# Fitting a nanobody to a bacterial EndoU nuclease domain

The nanobody studied here covers a patch of beta strands and adjoining loops, where hydrophobic side chains lie among charged ones. This surface belongs to an EndoU nuclease domain-containing protein from Paenibacillus yonginensis.

Target sequence: MEAKILEGQRKAPKNELIGGHSPSINNANDNFAVEVLSTNADGTKNVVFTKQFPDGNISKLKKSTLFPDSWSDDQILKSITDVGNTPAISTRLRDGATWHRATINGVEIDVIKVGDDVTSGYPTGTINASRPSGF

Starting nanobody: QVQLQESGGGSVQAGGSLRLSCVASGSGIITYLMDWYRQAPGKQRELVAGITRGGIISYGDFVKGRFTISRDNAKNTVYLQMDSLKPEDTAVYYCAADVRTRSGRIDEYWGHGTQVTVSS

Structure prediction before any mutation:
């Protein structure tokens, strides 16, 4: 789960990615090719990137919003945990997943949980962003 | 105000080639990610290829080297060279693009599609 949120996870057997929100996703990292589309007022960045997998395959292009460059991976994971501990805003009927949202250090963060397990955590890129799909 | 227009579709025999083009038009626009999708009757729309303004490229698994995406940033145009066409490539091909307008916002726009028909 941490690697999914931070660097993205391959959706085997396909080369699609899920997640990937750490500022460690940048062109100095040999596993990534990244293009920055814009920088948001909260310091988050909208990007399009590919990831190279250990087998040499290259992921499909993934749009993502990255946490600000100043945020460490530990800060990201702690913030996601803290947001996931707030009361759920909504519950998805299909699987009972819960949606949580809070702003930490000026960054609005969405967290999706199934039971006690965080399955997704990402910055929204703006305050009062639209509801995630299914919620 | 922003419009995407595909062209270059048509009918060809299996083994043939087609070159699709898509032009984004609008006053003062900048195009970023540009994609080709396709949709055959009764099937879900699927990504064919994508290219960023800086030239980062990806292809759908079914392409297997048969198609080549490229772009001309000065013309806000994306191309899809399709070689070694098969009947299963028959679909409507759609262009999609992330476009920045004078407002400074980047929004996603879609073209109306162009039919590609590959006969055996």

Every structure and outcome here is computed rather than measured, and each comparison rests on how a predicted interface scores. Numbering is sequential along each chain and follows no antibody scheme.

At the start, the binder's CDR2 loop supplies most contacts. Its T52, R53 and G54 hydrogen-bond to target E35, while its I56 and S58 rest against target L61. In CDR1, Y32 meets target L37 and L33 meets target K63, which also forms a salt bridge with D98 of CDR3.

Each round makes substitutions in the parent sequence, meaning the best binder so far. They carry forward only if the variant scores above it.

## Round 1

What does I56F+Y59E do in CDR2?

Prediction: The variant scores far below the parent sequence. Binder I56 sat against target A33, V34 and L61, and Y59 grazed target K60, but the nanobody now has no reliable placement. Either the bulky ring or the new charge could be responsible.

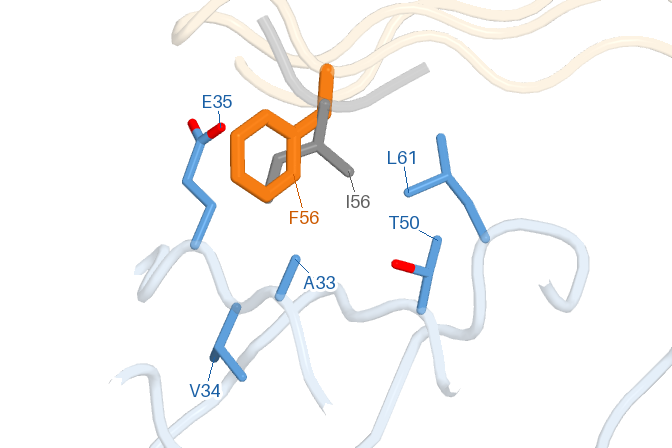
I56F is shown with the old side chain gray, the new one orange, and target residues including A33, V34 and L61 blue. These views use one predicted model apiece and draw its polar contacts as dashes; only those that persist from model to model count as bonds in the text.

## Round 2

How does Y32K in CDR1 fare?

Prediction: It scores about level with the parent sequence and is not kept. Lysine lies against target L37 as tyrosine did, and binder I106 now meets L37 too. The lysine's hydrocarbon stem may stand in for the ring.

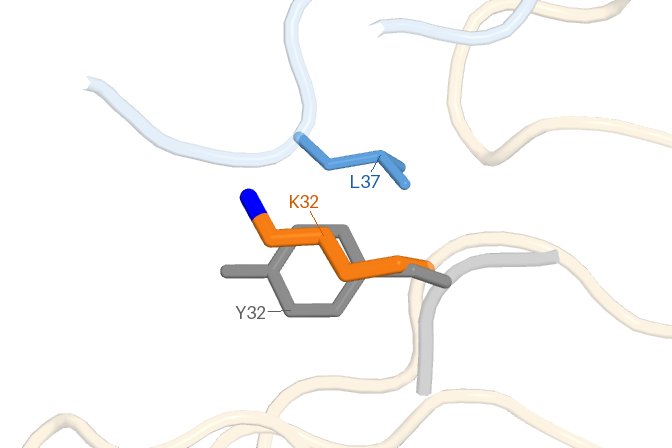
Y32K appears beside target L37.

## Round 3

What follows from I57V+S58R in CDR2?

Prediction: This pair scores far below the parent sequence, with no dependable binding mode. Binder I57 only brushed target L61, whereas S58 contacted target K60 and L61 and hydrogen-bonded to the L61 backbone. A long, positive arginine may fit poorly beside K60, though its effect is not isolated.

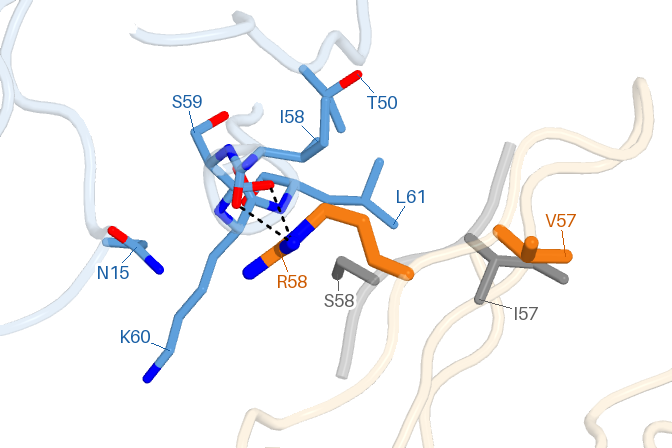
I57V+S58R is drawn near target S59, K60 and L61.

## Round 4

How does I56V in CDR2 compare?

Prediction: Valine scores far below the parent's isoleucine. The complex is no longer modelled with confidence, suggesting that a side chain one carbon smaller cannot adequately cover target A33, V34 and L61.

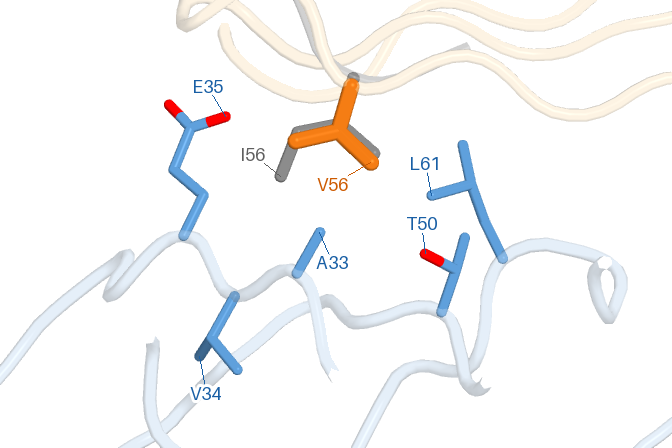
I56V is shown with target A33, V34 and L61.

## Round 5

What comes of G50Y+R100K, in CDR2 and CDR3?

Prediction: The result scores far below the parent sequence, and its placement is uncertain. Binder G50 only grazed target L61, as R100 did target L37. A tyrosine may not fit where glycine sat, but the two substitutions are not tested separately.

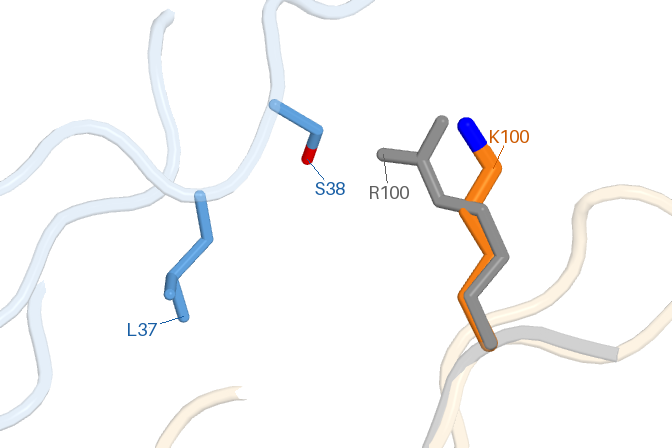
R100K is laid onto the parent's pose beside target L37 and S38.

## Round 6

What happens with Y32K+I56L, spanning CDR1 and CDR2?

Prediction: The combination scores above the parent sequence and replaces it. Binder K32 still meets target L37, and L56 covers target A33, V34 and L61. Elsewhere, framework D61 gains a salt bridge to target K60, and binder I106 settles against target L37 and S38. Since Y32K alone made little difference, leucine probably drives the gain, perhaps because its branching seats the loop better.

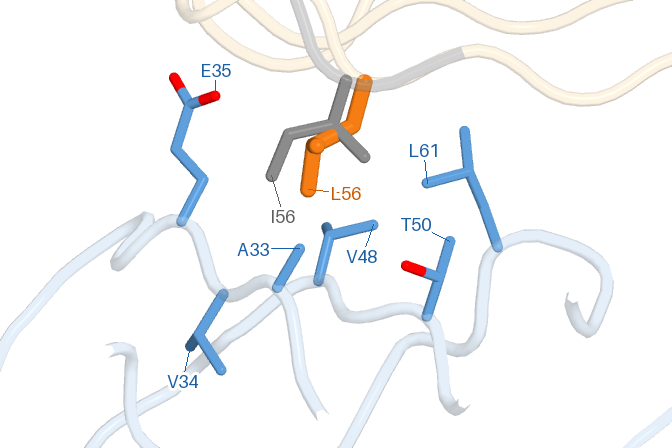
I56L appears with target A33, V34 and L61.

## Round 7

How does T52L in CDR2 fare?

Prediction: It scores far below the parent sequence, leaving no trustworthy model of the complex. Threonine hydrogen-bonded to target E35 while nestling against E35, V48 and L61. Leucine lacks the hydroxyl and may also be too large for that space.

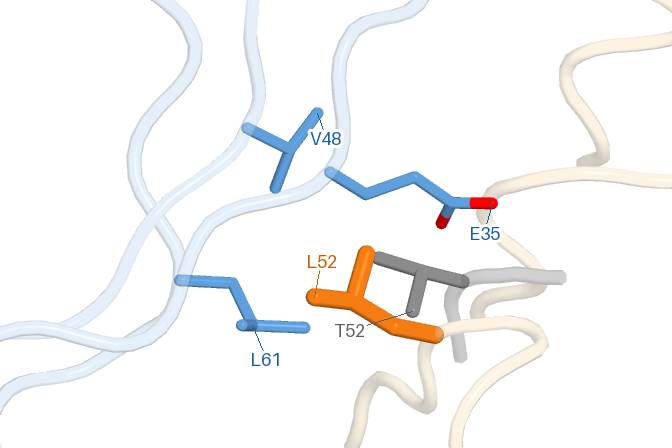
T52L is drawn among target E35, V48 and L61.

## Round 8

What does I106L do in CDR3?

Prediction: Leucine scores above the parent's isoleucine and is carried forward. Both lie against target L37 and S38, so the contacts alone do not explain the gain. Moving the branch farther from the backbone may improve the fit.

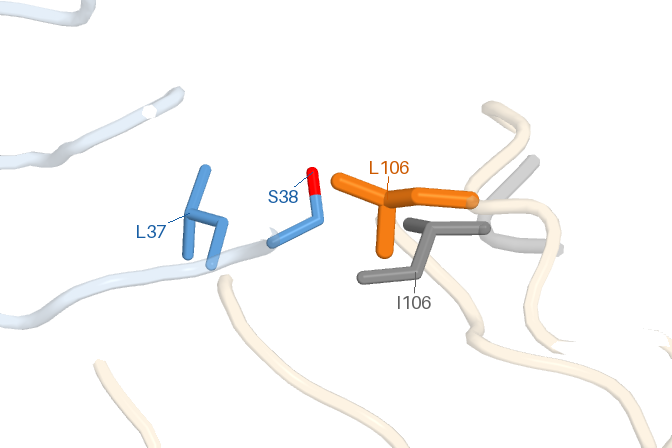
I106L is shown beside target L37 and S38.

## Round 9

How does R100L+E108L in CDR3 compare?

Prediction: Scoring above the parent sequence, this variant takes its place. Binder R100 had no consistent contact, while L100 lightly touches target L37 and S38. Binder E108 skimmed target K63, and L108 makes no lasting contact. Extra hydrophobic surface near L37 might help, but neither substitution can be credited alone.

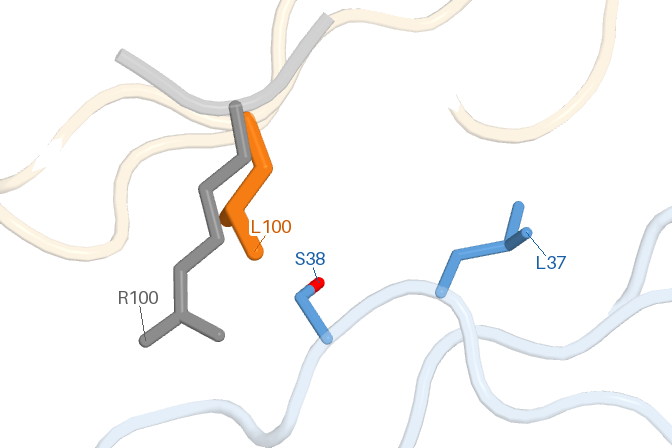
R100L appears near target L37 and S38.

## Round 10

What follows from I57T+L106I, in CDR2 and CDR3?

Prediction: The pair scores below the parent sequence. Binder position 57 still brushes target L61 and position 106 still meets target L37 and S38, but binder L33 loses a contact it had acquired with target V48. Undoing the favorable I106L plausibly contributes.

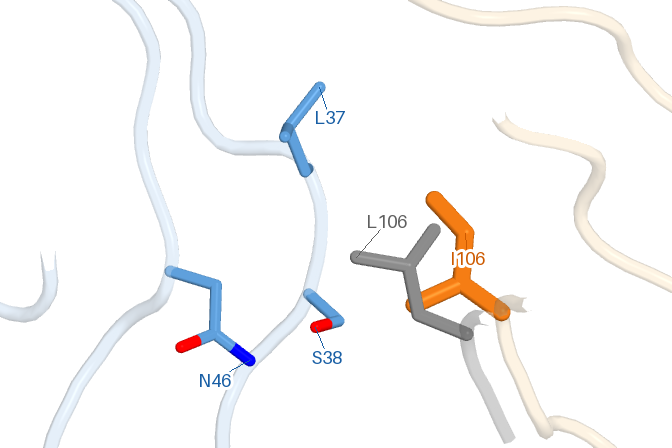
L106I is drawn with target L37, S38 and N46.

## Round 11

What happens with L56F+S58G in CDR2?

Prediction: This variant scores far below the parent sequence. Binder L56 by now contacts target A33 and L61, and phenylalanine adds V34, E35 and V48. Glycine, however, gives up serine's contact with target K60 and its hydrogen bond to target L61, which it only grazes. Binder T52 also loses target L61, and R53 its backbone bond to target E35. Wider contact at one position seems not to offset losses along the loop.

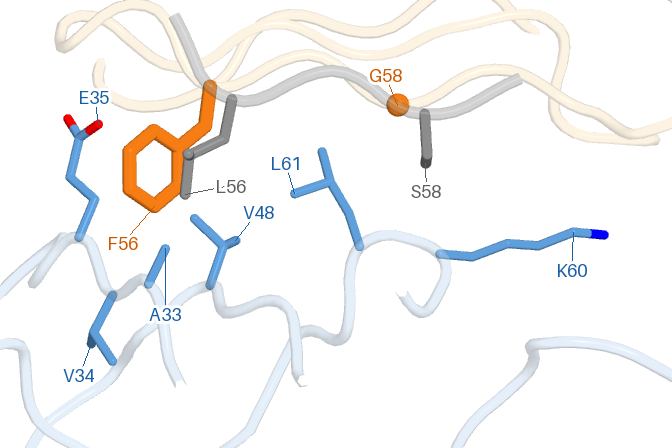
L56F+S58G is shown with target A33, V34, E35, V48, K60 and L61.

## Round 12

How does S58Q in CDR2 fare?

Prediction: Glutamine scores below the parent's serine. It keeps the contact and hydrogen bond with target L61 but no longer rests on target K60. Binder Y59 gains a backbone hydrogen bond to K60, while L33 loses target V48 and T52 loses target L61. The longer side chain may shift the nanobody on the surface.

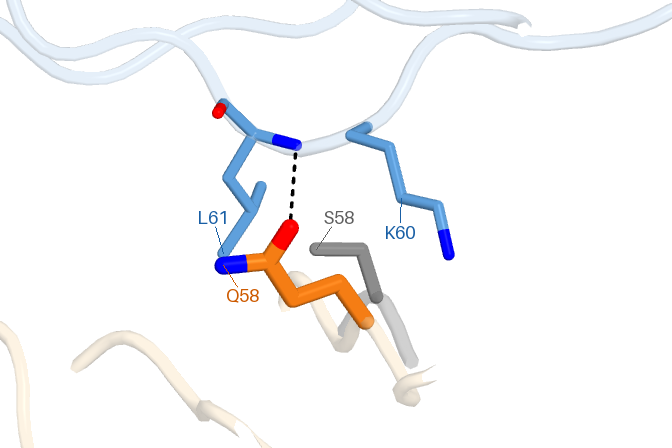
S58Q appears beside target K60 and L61.

## Round 13

What comes of L33P+G54Y, in CDR1 and CDR2?

Prediction: Together they score far below the parent sequence, with no reliable docking. Binder L33 lay against target V48 and K63, and the G54 backbone bonded to target E35. Introducing proline or replacing glycine restricts the backbone, so either could distort a contacting loop.

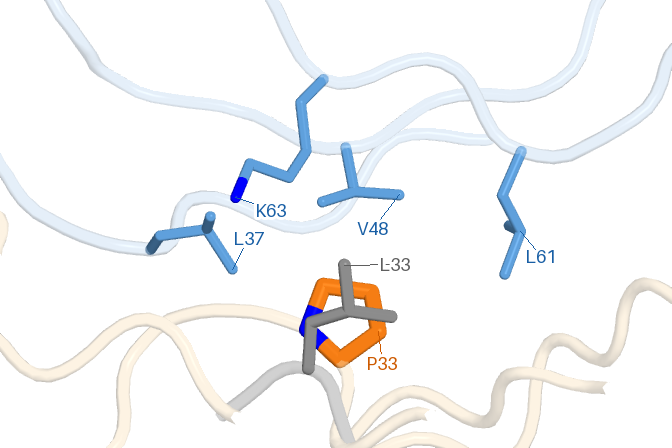
L33P is laid onto the parent's pose near target V48 and K63.

## Round 14

What does S58K+L106E do, across CDR2 and CDR3?

Prediction: It scores far below the parent sequence and cannot be placed confidently. Lysine replaces the serine bonded to target L61, bringing positive charge near target K60. Glutamate puts a charge where leucine covered target L37 and S38. Either mismatch could account for the drop.

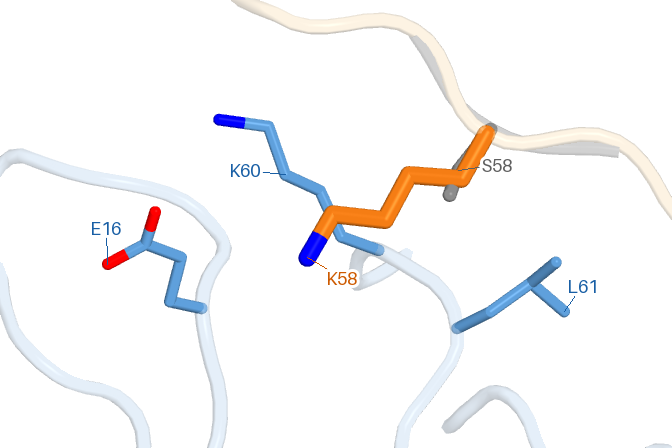
S58K is overlaid on the parent's pose with target E16, K60 and L61.

## Round 15

How does L33Q+D98N, in CDR1 and CDR3, compare?

Prediction: The score falls far below that of the parent sequence, and the binding mode becomes uncertain. Glutamine is polar where leucine met target V48 and K63, and asparagine lacks the charge for the salt bridge to K63. Both changes may hurt, though their shares are unknown.

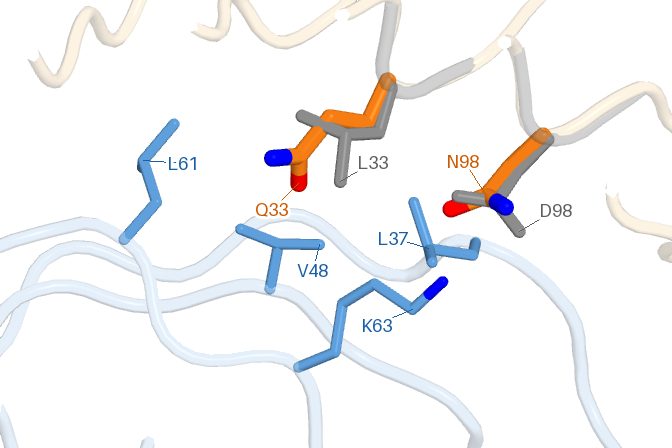
L33Q+D98N is laid onto the parent's pose beside target V48 and K63.

## Round 16

What follows from R53N+Y59N in CDR2?

Prediction: This pair scores below the parent sequence. Binder position 53 loses its backbone hydrogen bond and only skims target E35, while position 59 still grazes target K60. Binder K32 gains a bond to the target V36 backbone and L56 regains target V34, but L33 loses target V48. The losses may outweigh the additions.

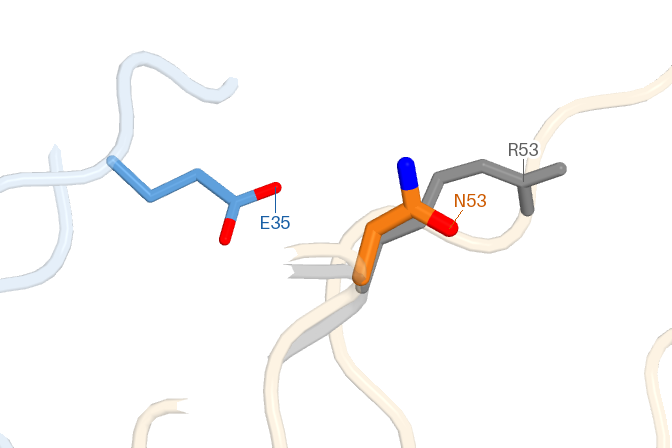
R53N is drawn next to target E35.

## Round 17

What happens with G55E+S58N in CDR2?

Prediction: The variant scores far below the parent sequence. Binder position 55 still brushes target E35, now with a like charge. N58 rests on target L61 without serine's hydrogen bond or K60 contact. Binder Y59 gains a backbone bond to target K60, and L33 loses target V48. Charge repulsion, the missing bond or both could be responsible.

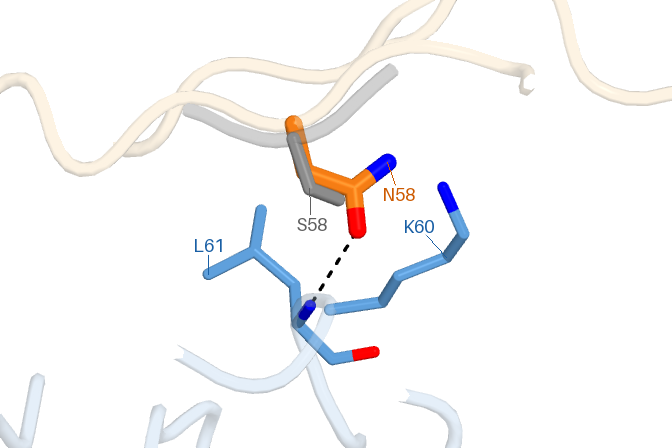
S58N is shown with target K60 and L61.

## What this target wants from a binder

The best design carries Y32K+I56L+R100L+I106L+E108L. It scores far above the starting nanobody, and its interface is predicted with confidence.

Final nanobody: QVQLQESGGGSVQAGGSLRLSCVASGSGIITKLMDWYRQAPGKQRELVAGITRGGLISYGDFVKGRFTISRDNAKNTVYLQMDSLKPEDTAVYYCAADVLTRSGRLDLYWGHGTQVTVSS

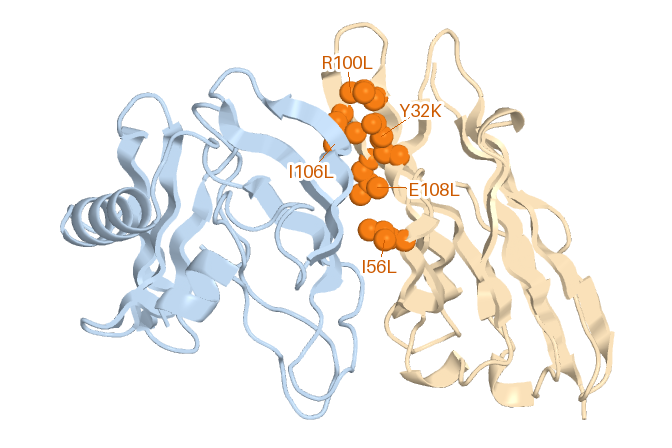
The final complex has the target in pale blue, the binder in pale orange and the changed side chains as orange spheres.

The predictions favor a closely fitted CDR2. Binder T52 and the backbones of R53 and G54 hydrogen-bond to target E35, leucine at 56 covers target A33 and L61, and a small serine at 58 bonds to the L61 backbone. Around this core, they favor leucine at binder 33 against target V48 and K63, and at 106 against target L37 and S38. Binder D61 and D98 supply negative charge for target K60 and K63, respectively, while position 32 accepts tyrosine or lysine.

The single substitutions to avoid are valine at 56, leucine at 52 and glutamine at 58. Phenylalanine at 56, the other replacements tried for S58, glutamate at 106 and the changes tried at L33, D98 and the CDR2 glycines also score poorly, though only as parts of pairs.